# Minibinder substitutions at a basic surface of a Kordiimonas DUF6491 protein

Target, a DUF6491 family protein from Kordiimonas (possibly a single domain of it): MMKALGTALVSCALVATAAAASDKGRDPEKVTKELAKYEQTGETKACIKVSRIRNTKVLDDYTIIFNGRNKTSYLVNLENRCHGLGFEESIAYTVRAGSLCRSDIFSVINRGGGFIRSTCGFASFEVMKKLPKDQQKNQPAQSE

Starting binder, 80 residues: SKAFRRIARKLAEFAKRYKKEHGKADVKDNDFWDEFEEEIEREGDEDYDKLDFYVSVDNETGILTIISEDGEVFVENLNQ

Here is the predicted structure of the unmutated complex.
């Protein structure tokens, strides 16, 4: 999966391999559009502080963005498909000492009934910096 | 703390202006936060980066609540 040759600036280009057609639960177009708003720093964190998270954006069954402070966001690329994640876009987890860490368990919550649809584990948090709005001119607007 | 109250007041005043200009102050919207943080950066208020807090707005009342990690509470009515 990871063929990161010359991709420090445009990391999503290598995801468009022939294998993408067989990966259920992935939405590579949605992921590529969203990631174009950010610069990938190459830094990875095992834990992030929950008080610094402003919101959570789920892109598909494998991809979560935690939007934080100071234009910092955290990309989580799950190792295994988290069934229902992309559809429900609602997760719940227990916070330990104010932090959310790699391998912490989260539940996908059914939006209609509030029951647990599946249980999944976070991966590491890849640090991204949101590009200034004047540098995002080549990206479509996603907020409503 | 004084830093918390100063930052909370700046956020509340920003949220009022944002609501006047955009019709609502949606604290779950990244555009809201991007604009606030640009203003804080222009002001050079370094205490913002040192504070940990949670923010909510009650859509029915317009009441903004800011709670620090240490449990300090700031409340402001955005409709005032």
């Amino acid at each position: 999966m990871m063929k990161a040759l010359g991709t420090a600036l445009v990391s999503c280009a290598l995801v468009a391999t022939a294998a993408a057609a067989s990966d259920k639960g992935r939405d590579p177009e949605k992921v590529t559009k969203e990631l174009a708003k950010y610069e990938q720093t190459g830094e990875t964190k095992a834990c992030i502080k929950v008080s610094r998270i402003r919101n959570t954006k789920v892109l598909d069954d494998y991809t979560i963005i935690f939007n934080g402070r100071n234009k910092t966001s955290y990309l989580v690329n799950l190792e295994n498909r988290c069934h229902g994640l992309g559809f429900e876009e609602s997760i719940a987890y227990t916070v330990r000492a104010g932090s959310l860490c790699r391998s912490d368990i989260f539940s996908v919550i059914n939006r209609g009934g509030g029951f647990i649809r599946s249980t999944c584990g976070f991966a590491s948090f890849e640090v991204m910096k949101k590009l200034p709005k004047d540098q995002q001119k080549n990206q479509p607007a996603q907020s409503e | 703390s004084k830093a918390f109250r100063r930052i909370a007041r700046k956020l509340a005043e920003f949220a009022k202006r944002y609501k006047k200009e955009h019709g609502k102050a949606d604290v779950k919207d990244n555009d809201f936060w991007d604009e606030f943080e640009e203003e804080i950066e222009r002001e050079g208020d370094e205490d913002y980066d040192k504070l940990d807090f949670y923010v909510s707005v009650d859509n029915e009342t317009g009441i903004l609540t800011i709670i620090s990690e240490d449990g300090e509470v700031f409340v402001e009515n955005l409709n005032q």

The site was rich in positive charge. It comprised target Lys49, Arg54, Asn55, Thr56, Asn67, Arg69 and Lys130 in strands, Val50, Ser51, Arg52, Asn70, Lys71 and Gly98 in loops, and Lys133 in a helix. The binder faced it with helices 2 and 3, strand 1 and nearby loops.

All structures and outcomes were computed, and experiments might show different effects on binding. Each design was made from, and compared with, the baseline, meaning the best design up to that point. Substituted residues always belong to the binder.

## Strand 1 and the contacting helices

The first design changed Phe53 to Met in strand 1, where the ring had rested against target Arg54. The substitution was predicted to be damaging, and no reliable binding arrangement emerged. A flexible methionine may have been a poor replacement for a rigid ring, either at the interface or within the binder's own fold.

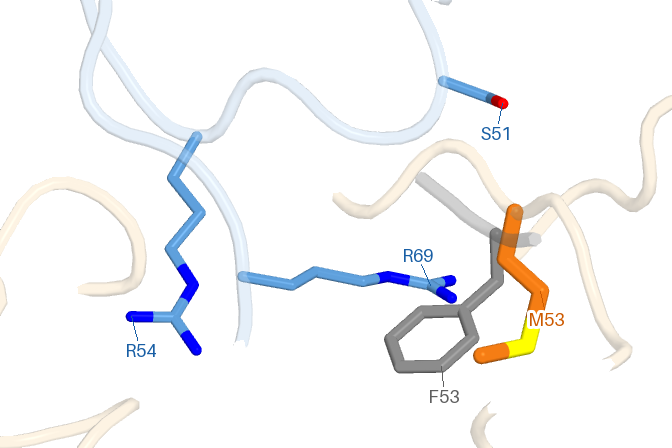
Phe53 to Met near target Ser51, Arg54 and Arg69, with the old side chain gray, the new one orange and target residues blue. The close-ups each come from a single predicted structure, whose polar contacts are dashed; the discussion ignores those that don't recur across predictions.

Lys50 to Gly removed a helix 3 side chain that only grazed target Arg52. This was predicted to be tolerated, without displacing the baseline. Gly50 had no lasting target contact, and the binder also lost the Asp31 salt bridge to target Lys133 and the Tyr48 hydrogen bond to target Arg54. Neither interaction therefore appeared essential.

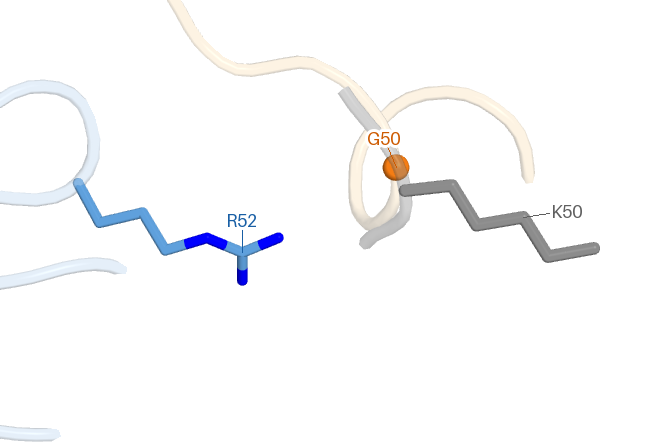
Lys50 to Gly beside target Arg52.

The next design combined Asp29 to Ser, Trp33 to Tyr, Asp34 to Asn and Glu69 to Trp. Asp29 had no regular partner, but in helix 2, Trp33 lay against target Arg54 and Asp34 paired with target Lys130. Glu69, in a loop, paired with target Lys49. The set was predicted to be damaging, leaving the binder's placement uncertain. Removing acids opposite lysines and shrinking the ring were both plausible causes.

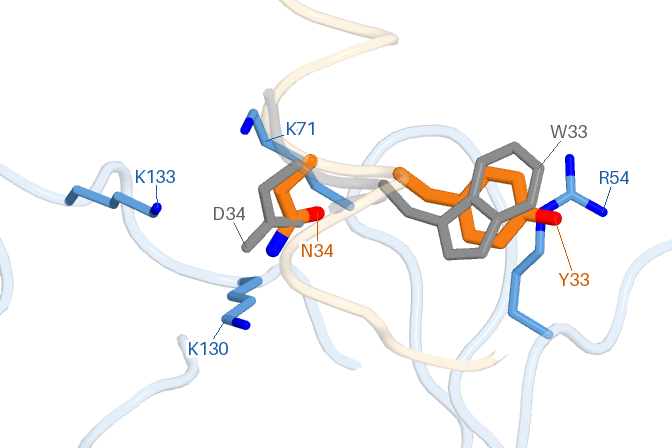
Asp34 to Asn and Trp33 to Tyr, overlaid on the baseline complex near target Arg54, Lys71, Lys130 and Lys133.

Trp33 to Gln was paired with Leu51 to Glu, replacing the ring against target Arg54 and a loop residue whose backbone hydrogen-bonded to target Arg69. Together they were predicted to be damaging, and no dependable complex formed. Glutamine lacks the broad aromatic face that suits an arginine, although the new charge at position 51 could also have been responsible.

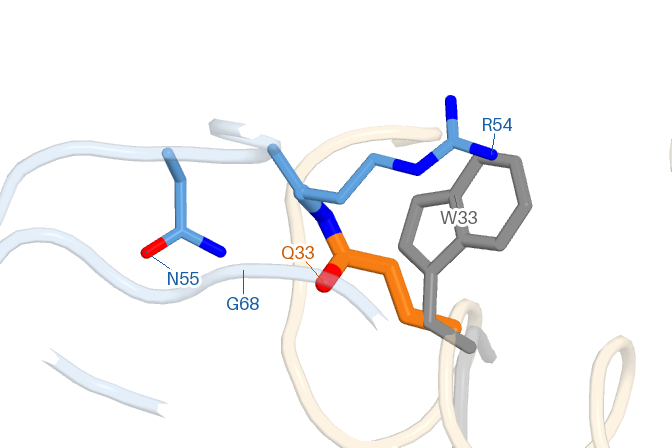
Trp33 to Gln near target Arg54, Asn55 and Gly68.

Glu35 to Gln, Glu37 to Gln, Lys50 to Asn and Tyr54 to Asp followed. Glu37, in helix 2, lay along target Arg69 and hydrogen-bonded to the target Asn70 backbone, while Tyr54, in strand 1, covered target Val50 and Ser51. Glu35 had no stable contact and Lys50 very little. The prediction was that the combination would be damaging. The binder found no clear position, perhaps because it had lost both charge on helix 2 and an aromatic packing surface.

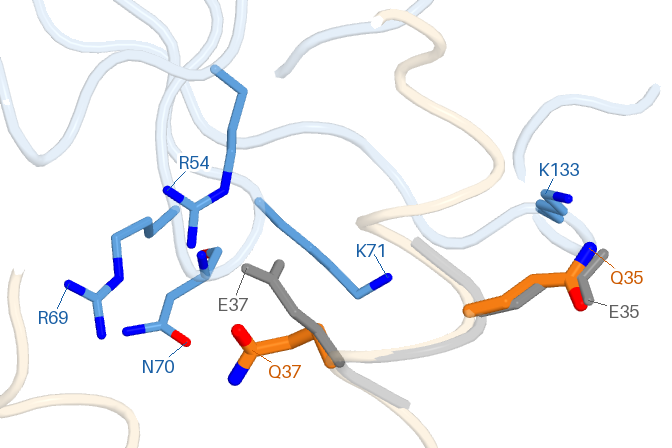
Glu37 to Gln and Glu35 to Gln, overlaid on the baseline complex near target Arg54, Arg69, Asn70, Lys71 and Lys133.

Another design made Trp33 to Val and Leu51 to Asp, at the contacts with target Arg54 and Arg69, respectively. It was predicted to be damaging and gave no trustworthy complex. Valine offers far less surface than tryptophan, but the change again coincided with an acid at position 51, so their effects could not be separated.

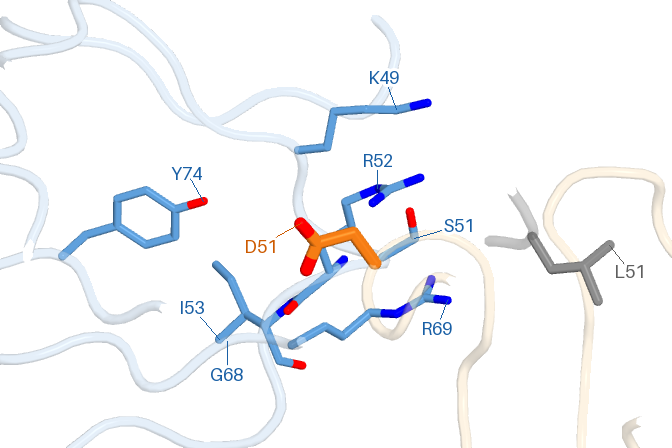
Leu51 to Asp, overlaid on the baseline complex near target Lys49, Ser51, Arg52, Arg69 and their neighbors.

Glu37 to Met altered the contact with target Arg69 and Asn70. It came with Asp49 to Glu in helix 3, where the aspartate hydrogen-bonded to target Asn70 and, through its backbone, to target Arg52. The pair was predicted to be damaging, with the binding mode unresolved. Methionine cannot reproduce a carboxylate's hydrogen bonding, and the longer acid at position 49 may have overreached its partner.

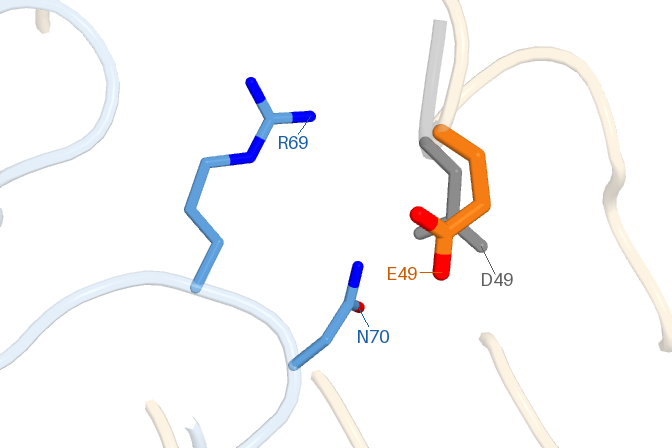
Asp49 to Glu, overlaid on the baseline complex beside target Arg69 and Asn70.

Asn30 to Gln and Asp31 to Glu lengthened neighboring side chains in helix 2. Asn30 had hydrogen-bonded to target Asn55 and touched target Asn67, and Asp31 had paired with target Lys133. Both together were predicted to be tolerated, and the baseline stayed. Gln30 kept the same partners, presumably because it retained the amide, whereas Glu31 had none. The binder also lost Asp34 packing on target Lys130, the Glu38 salt bridge to target Lys71 and the Tyr48 hydrogen bond to target Arg54, suggesting that these were secondary.

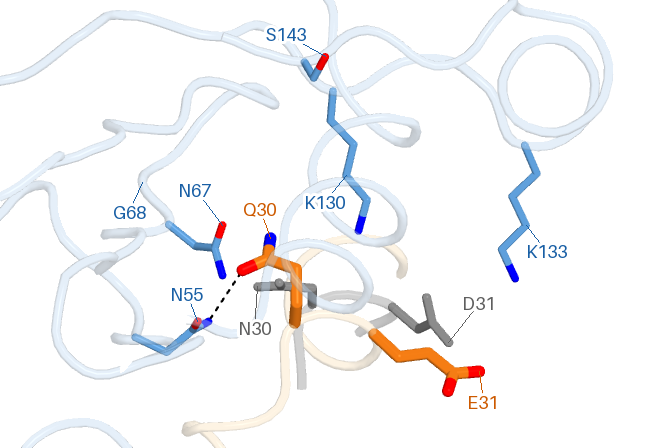
Asn30 to Gln and Asp31 to Glu near target Asn55, Asn67, Lys130 and Lys133.

Glu37 to Lys and Tyr48 to Phe both changed residues lying against target Arg69. Tyr48, in helix 3, also hydrogen-bonded to that arginine through its backbone and to target Arg54. This design was predicted to be damaging and could not be placed with confidence. Because the bond to target Arg54 had been dispensable before, charge reversal beside the arginines was the likelier cause, though it was not isolated.

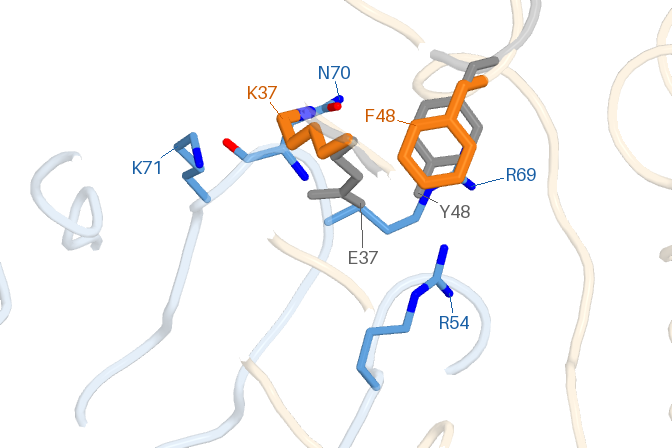
Tyr48 to Phe and Glu37 to Lys, overlaid on the baseline complex near target Arg54, Arg69, Asn70 and Lys71.

## The loops before helix 2 and strand 1

Val27 to Thr, Lys28 to Gln, Leu51 to Val and Val57 to Ile were introduced together. The backbones of Lys28 and Leu51 had hydrogen-bonded to target Asn55 and Arg69, respectively, while neither valine had a consistent contact. The set was predicted to be advantageous and became the baseline. The backbone bond to target Asn55 passed to Thr27, and Gln28 only brushed target Arg54, Asn55 and Thr56. Val51 kept its backbone bond, and Ile57 stayed off the interface. Removing a lysine near this basic surface may have helped, but no substitution could be credited alone.

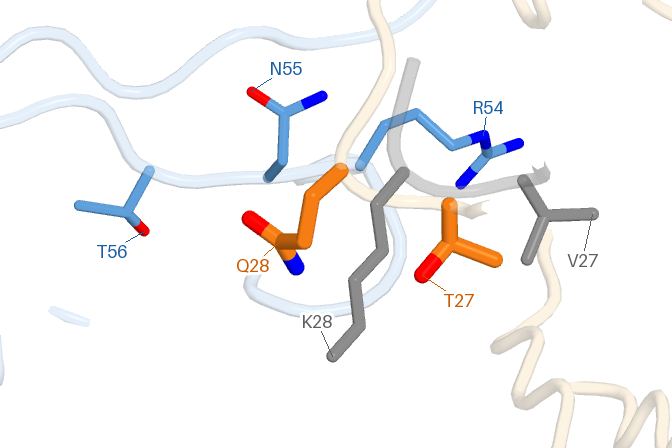
Lys28 to Gln and Val27 to Thr near target Arg54, Asn55 and Thr56.

Asp52 to Gly removed a loop carboxylate that formed salt bridges with target Lys49, Arg52 and Arg69. It was predicted to be tolerated, and the baseline kept Asp52. Gly52 made only marginal contact with target Ser51 and Arg69. The salt bridges may have yielded little net benefit once the cost of displacing water was paid, or glycine's flexibility may have compensated.

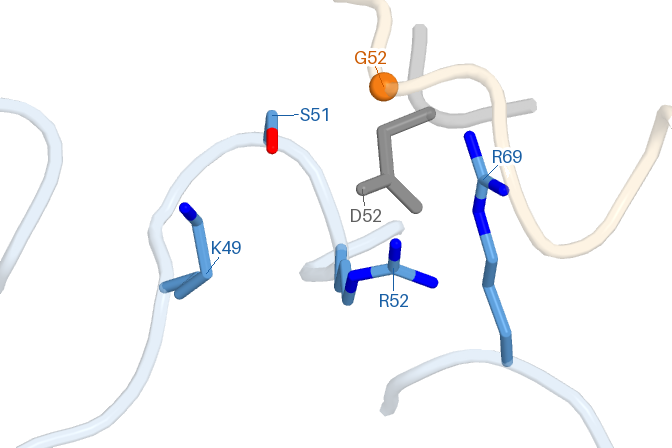
Asp52 to Gly near target Lys49, Ser51, Arg52 and Arg69.

The following design comprised Thr27 to Leu, Glu37 to Thr, Val51 to Glu and Asp52 to Glu. These positions supplied the backbone bond to target Asn55, the contact with target Arg69 and Asn70, the backbone bond to target Arg69 and the loop's salt bridges, respectively. The prediction was strongly damaging, with no credible complex. Loss of Glu37 and an acid at position 51 had each featured in earlier setbacks, and either might have contributed.

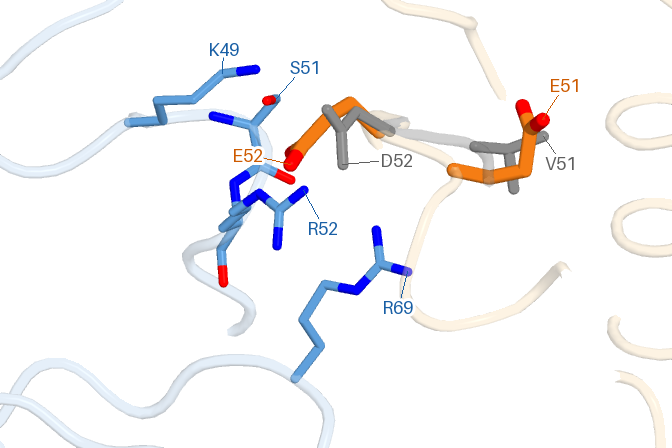
Asp52 to Glu and Val51 to Glu, overlaid on the baseline complex near target Lys49, Ser51, Arg52 and Arg69.

## Helix 1, the loops and the strand 1 edge

Ala3 to Lys in helix 1 and Asp26 to Ser in the following loop replaced residues with no persistent target contact. The pair was predicted to be advantageous and was carried forward. Neither new residue engaged the target, so the contacts did not explain the gain.

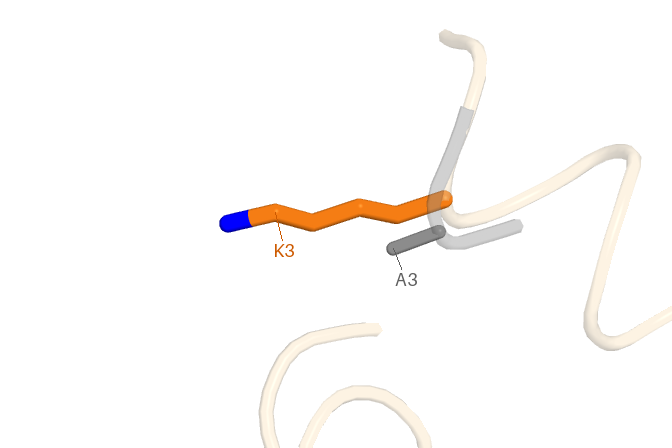
Ala3 to Lys, with no target residue close enough to be shown.

Asp52 to Gly then returned, alongside Arg5 to Gln and Leu11 to Phe in helix 1 and Asn59 to Gln in a loop. Only Asp52 had regular partners, namely target Lys49, Arg52 and Arg69. This combination was predicted to be advantageous and formed the new baseline.

Gly52 touched the target only lightly, and the other new residues remained out of contact. However, binder Asp34 and Glu37 gained salt bridges to target Arg54, while Phe53 gave up its packing and backbone bond with that arginine for a backbone-to-backbone hydrogen bond with target Ser51. This rearrangement might explain the gain. Since Gly52 alone had been neutral, the accompanying changes probably mattered.

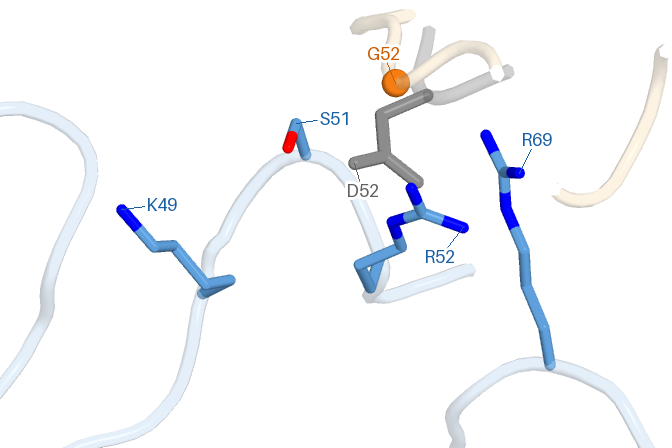
Asp52 to Gly beside target Lys49, Ser51, Arg52 and Arg69.

Thr27 to Pro, Gln28 to Lys, Gly52 to Pro and Thr65 to Ser came next. The Thr27 backbone bonded to target Asn55, Gln28 and Gly52 skimmed the site, and Thr65 in strand 2 had no stable partner. The design was predicted to be severely damaging and had no well-defined placement. Proline restricts the backbone and lacks an amide hydrogen, so it may have disrupted either loop.

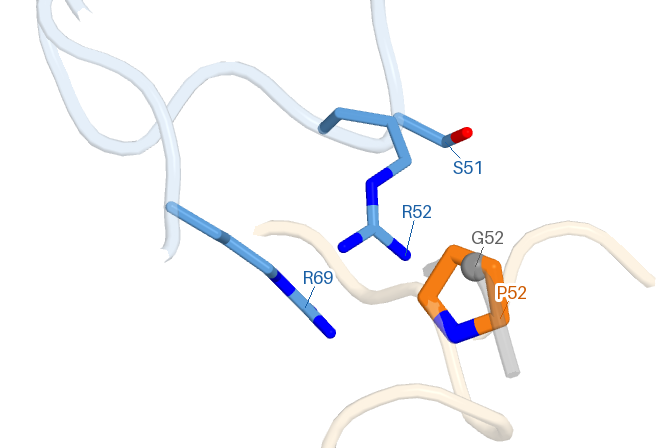
Gly52 to Pro near target Ser51, Arg52 and Arg69.

A further design made Asp29 to Ile, Glu37 to Pro, Lys50 to Arg and Phe53 to Ile. Asp29 and Lys50 were at the fringe of the site, whereas Glu37 engaged target Arg54, Arg69 and Asn70, and the Phe53 backbone paired with target Ser51. The substitutions were predicted to be highly damaging, and no reliable complex resulted. Proline removed a central charge and probably distorted helix 2, and losing the ring at position 53 may have added to the harm.

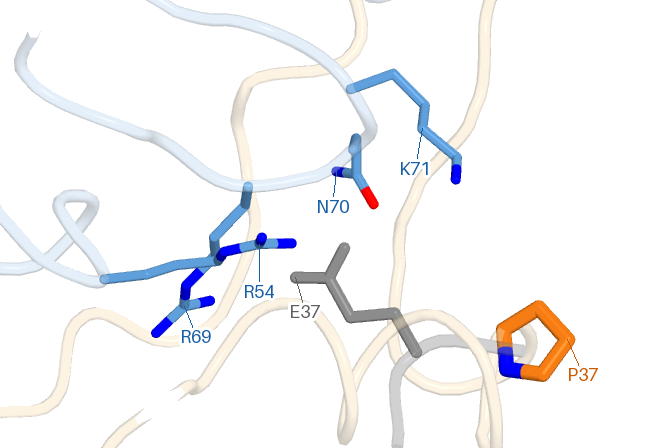
Glu37 to Pro, overlaid on the baseline complex near target Arg54, Arg69, Asn70 and Lys71.

Gln28 to Leu, Val51 to Glu, Phe53 to His and Glu69 to Arg were combined. Gln28 lay loosely by target Asn55 and Thr56, the Val51 backbone bonded to target Arg69, and both Phe53 and Glu69 bonded to target Ser51. The outcome was predicted to be very damaging, with the binder's position undetermined. An arginine facing this basic site could have been repelled, although the changes at positions 51 and 53 were also suspect.

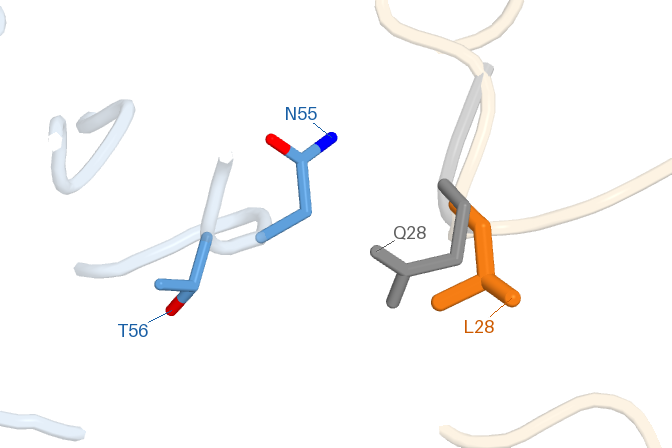
Gln28 to Leu, overlaid on the baseline complex beside target Asn55 and Thr56.

Lys19 to Leu changed a helix 1 residue with no sustained target contact. On its own it was predicted to be advantageous, and it joined the baseline. Leu19 also stayed clear of the target. The contacts offered no explanation, though reduced positive charge or better packing within the binder was possible.

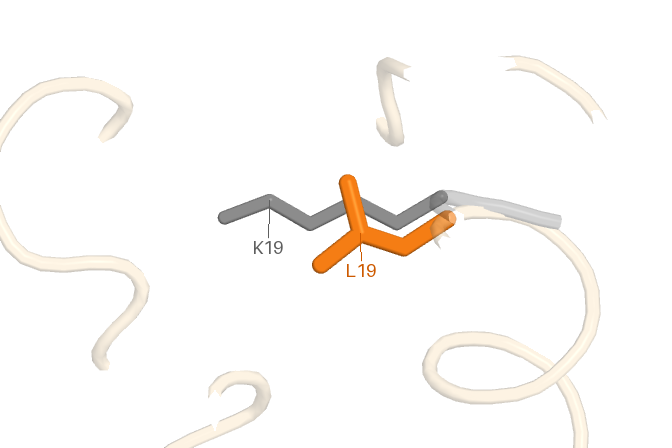
Lys19 to Leu, with no target residue within the range shown.

Asp34 to Arg, Asp49 to Ser, Phe53 to Ala and Glu69 to Tyr spanned the interface. Asp34 had paired with target Arg54 and Lys130, Asp49 had bonded to target Arg52 and Asn70, Phe53 to target Ser51, and Glu69 to target Lys49 and Ser51. The set was predicted to be strongly damaging. The binder shifted to a different pose, with Ala53 and Tyr69 against target Gly114 to Ile116, Ser49 grazing target Gly112 and Gly113, and Arg34 just reaching target Phe87. The loss of acidic side chains probably undermined its match to the basic site.

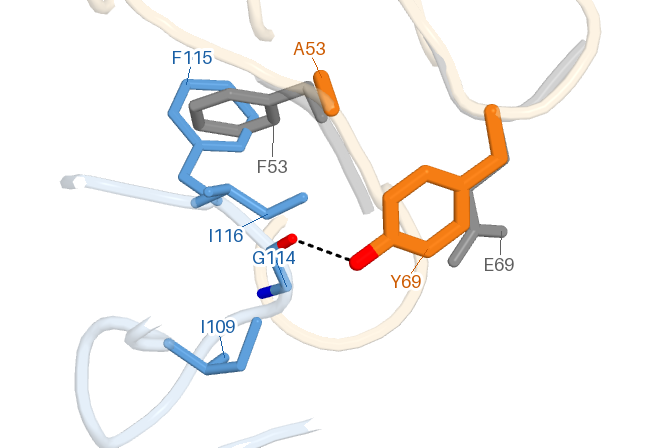
Glu69 to Tyr and Phe53 to Ala, with the two designs superimposed near target Ile109, Gly114, Phe115 and Ile116.

## The resulting complex

The best design overall was the baseline established by Lys19 to Leu: SKKFQRIARKFAEFAKRYLKEHGKASTQDNDFWDEFEEEIEREGDEDYDKVGFYVSIDQETGILTIISEDGEVFVENLNQ

It also carried Ala3 to Lys, Arg5 to Gln, Leu11 to Phe, Asp26 to Ser, Val27 to Thr, Lys28 to Gln, Leu51 to Val, Asp52 to Gly, Val57 to Ile and Asn59 to Gln. It was predicted to be far better than the starting binder, with a confidently modelled interface.

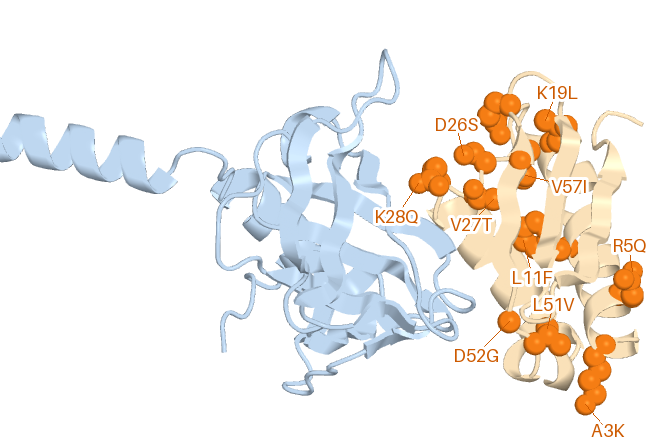
The whole final complex, with the target pale blue, the binder pale orange and side chains differing from the start as orange spheres.

## What the target wants from a binder

The predictions favored acids and aromatic rings around target Arg54 and Arg69. Binder Asp34 paired with target Arg54 and Lys130, and Glu37 reached both arginines and the target Asn70 backbone. Trp33 lay against target Arg54, and Tyr48 against target Arg69. Along the adjoining edge, Tyr54 covered target Val50 and Ser51, and Glu69 paired with target Lys49.

Hydrogen bonds completed the modelled interface. Binder Asp49 bonded to target Arg52 and Asn70, and an amide side chain at position 30 suited target Asn55. The backbones of Thr27, Val51 and Phe53 met target Asn55, Arg69 and Ser51, respectively. Phenylalanine was preferred at position 53 and a nonpolar residue at 51, whereas the salt bridges of Asp31, Glu38 and Asp52 appeared dispensable.

The predictions disfavored replacing Trp33 or Phe53, removing or reversing the charges at binder positions 34, 37 and 69, placing an acid at 51, and introducing proline into helix 2 or the contacting loops. Of these, only Phe53 to Met was tested alone, so the rest remained inferences from combinations. The predictions favored keeping these main contacts while varying the loops and helix 1, where gains arose even without direct contact with the target.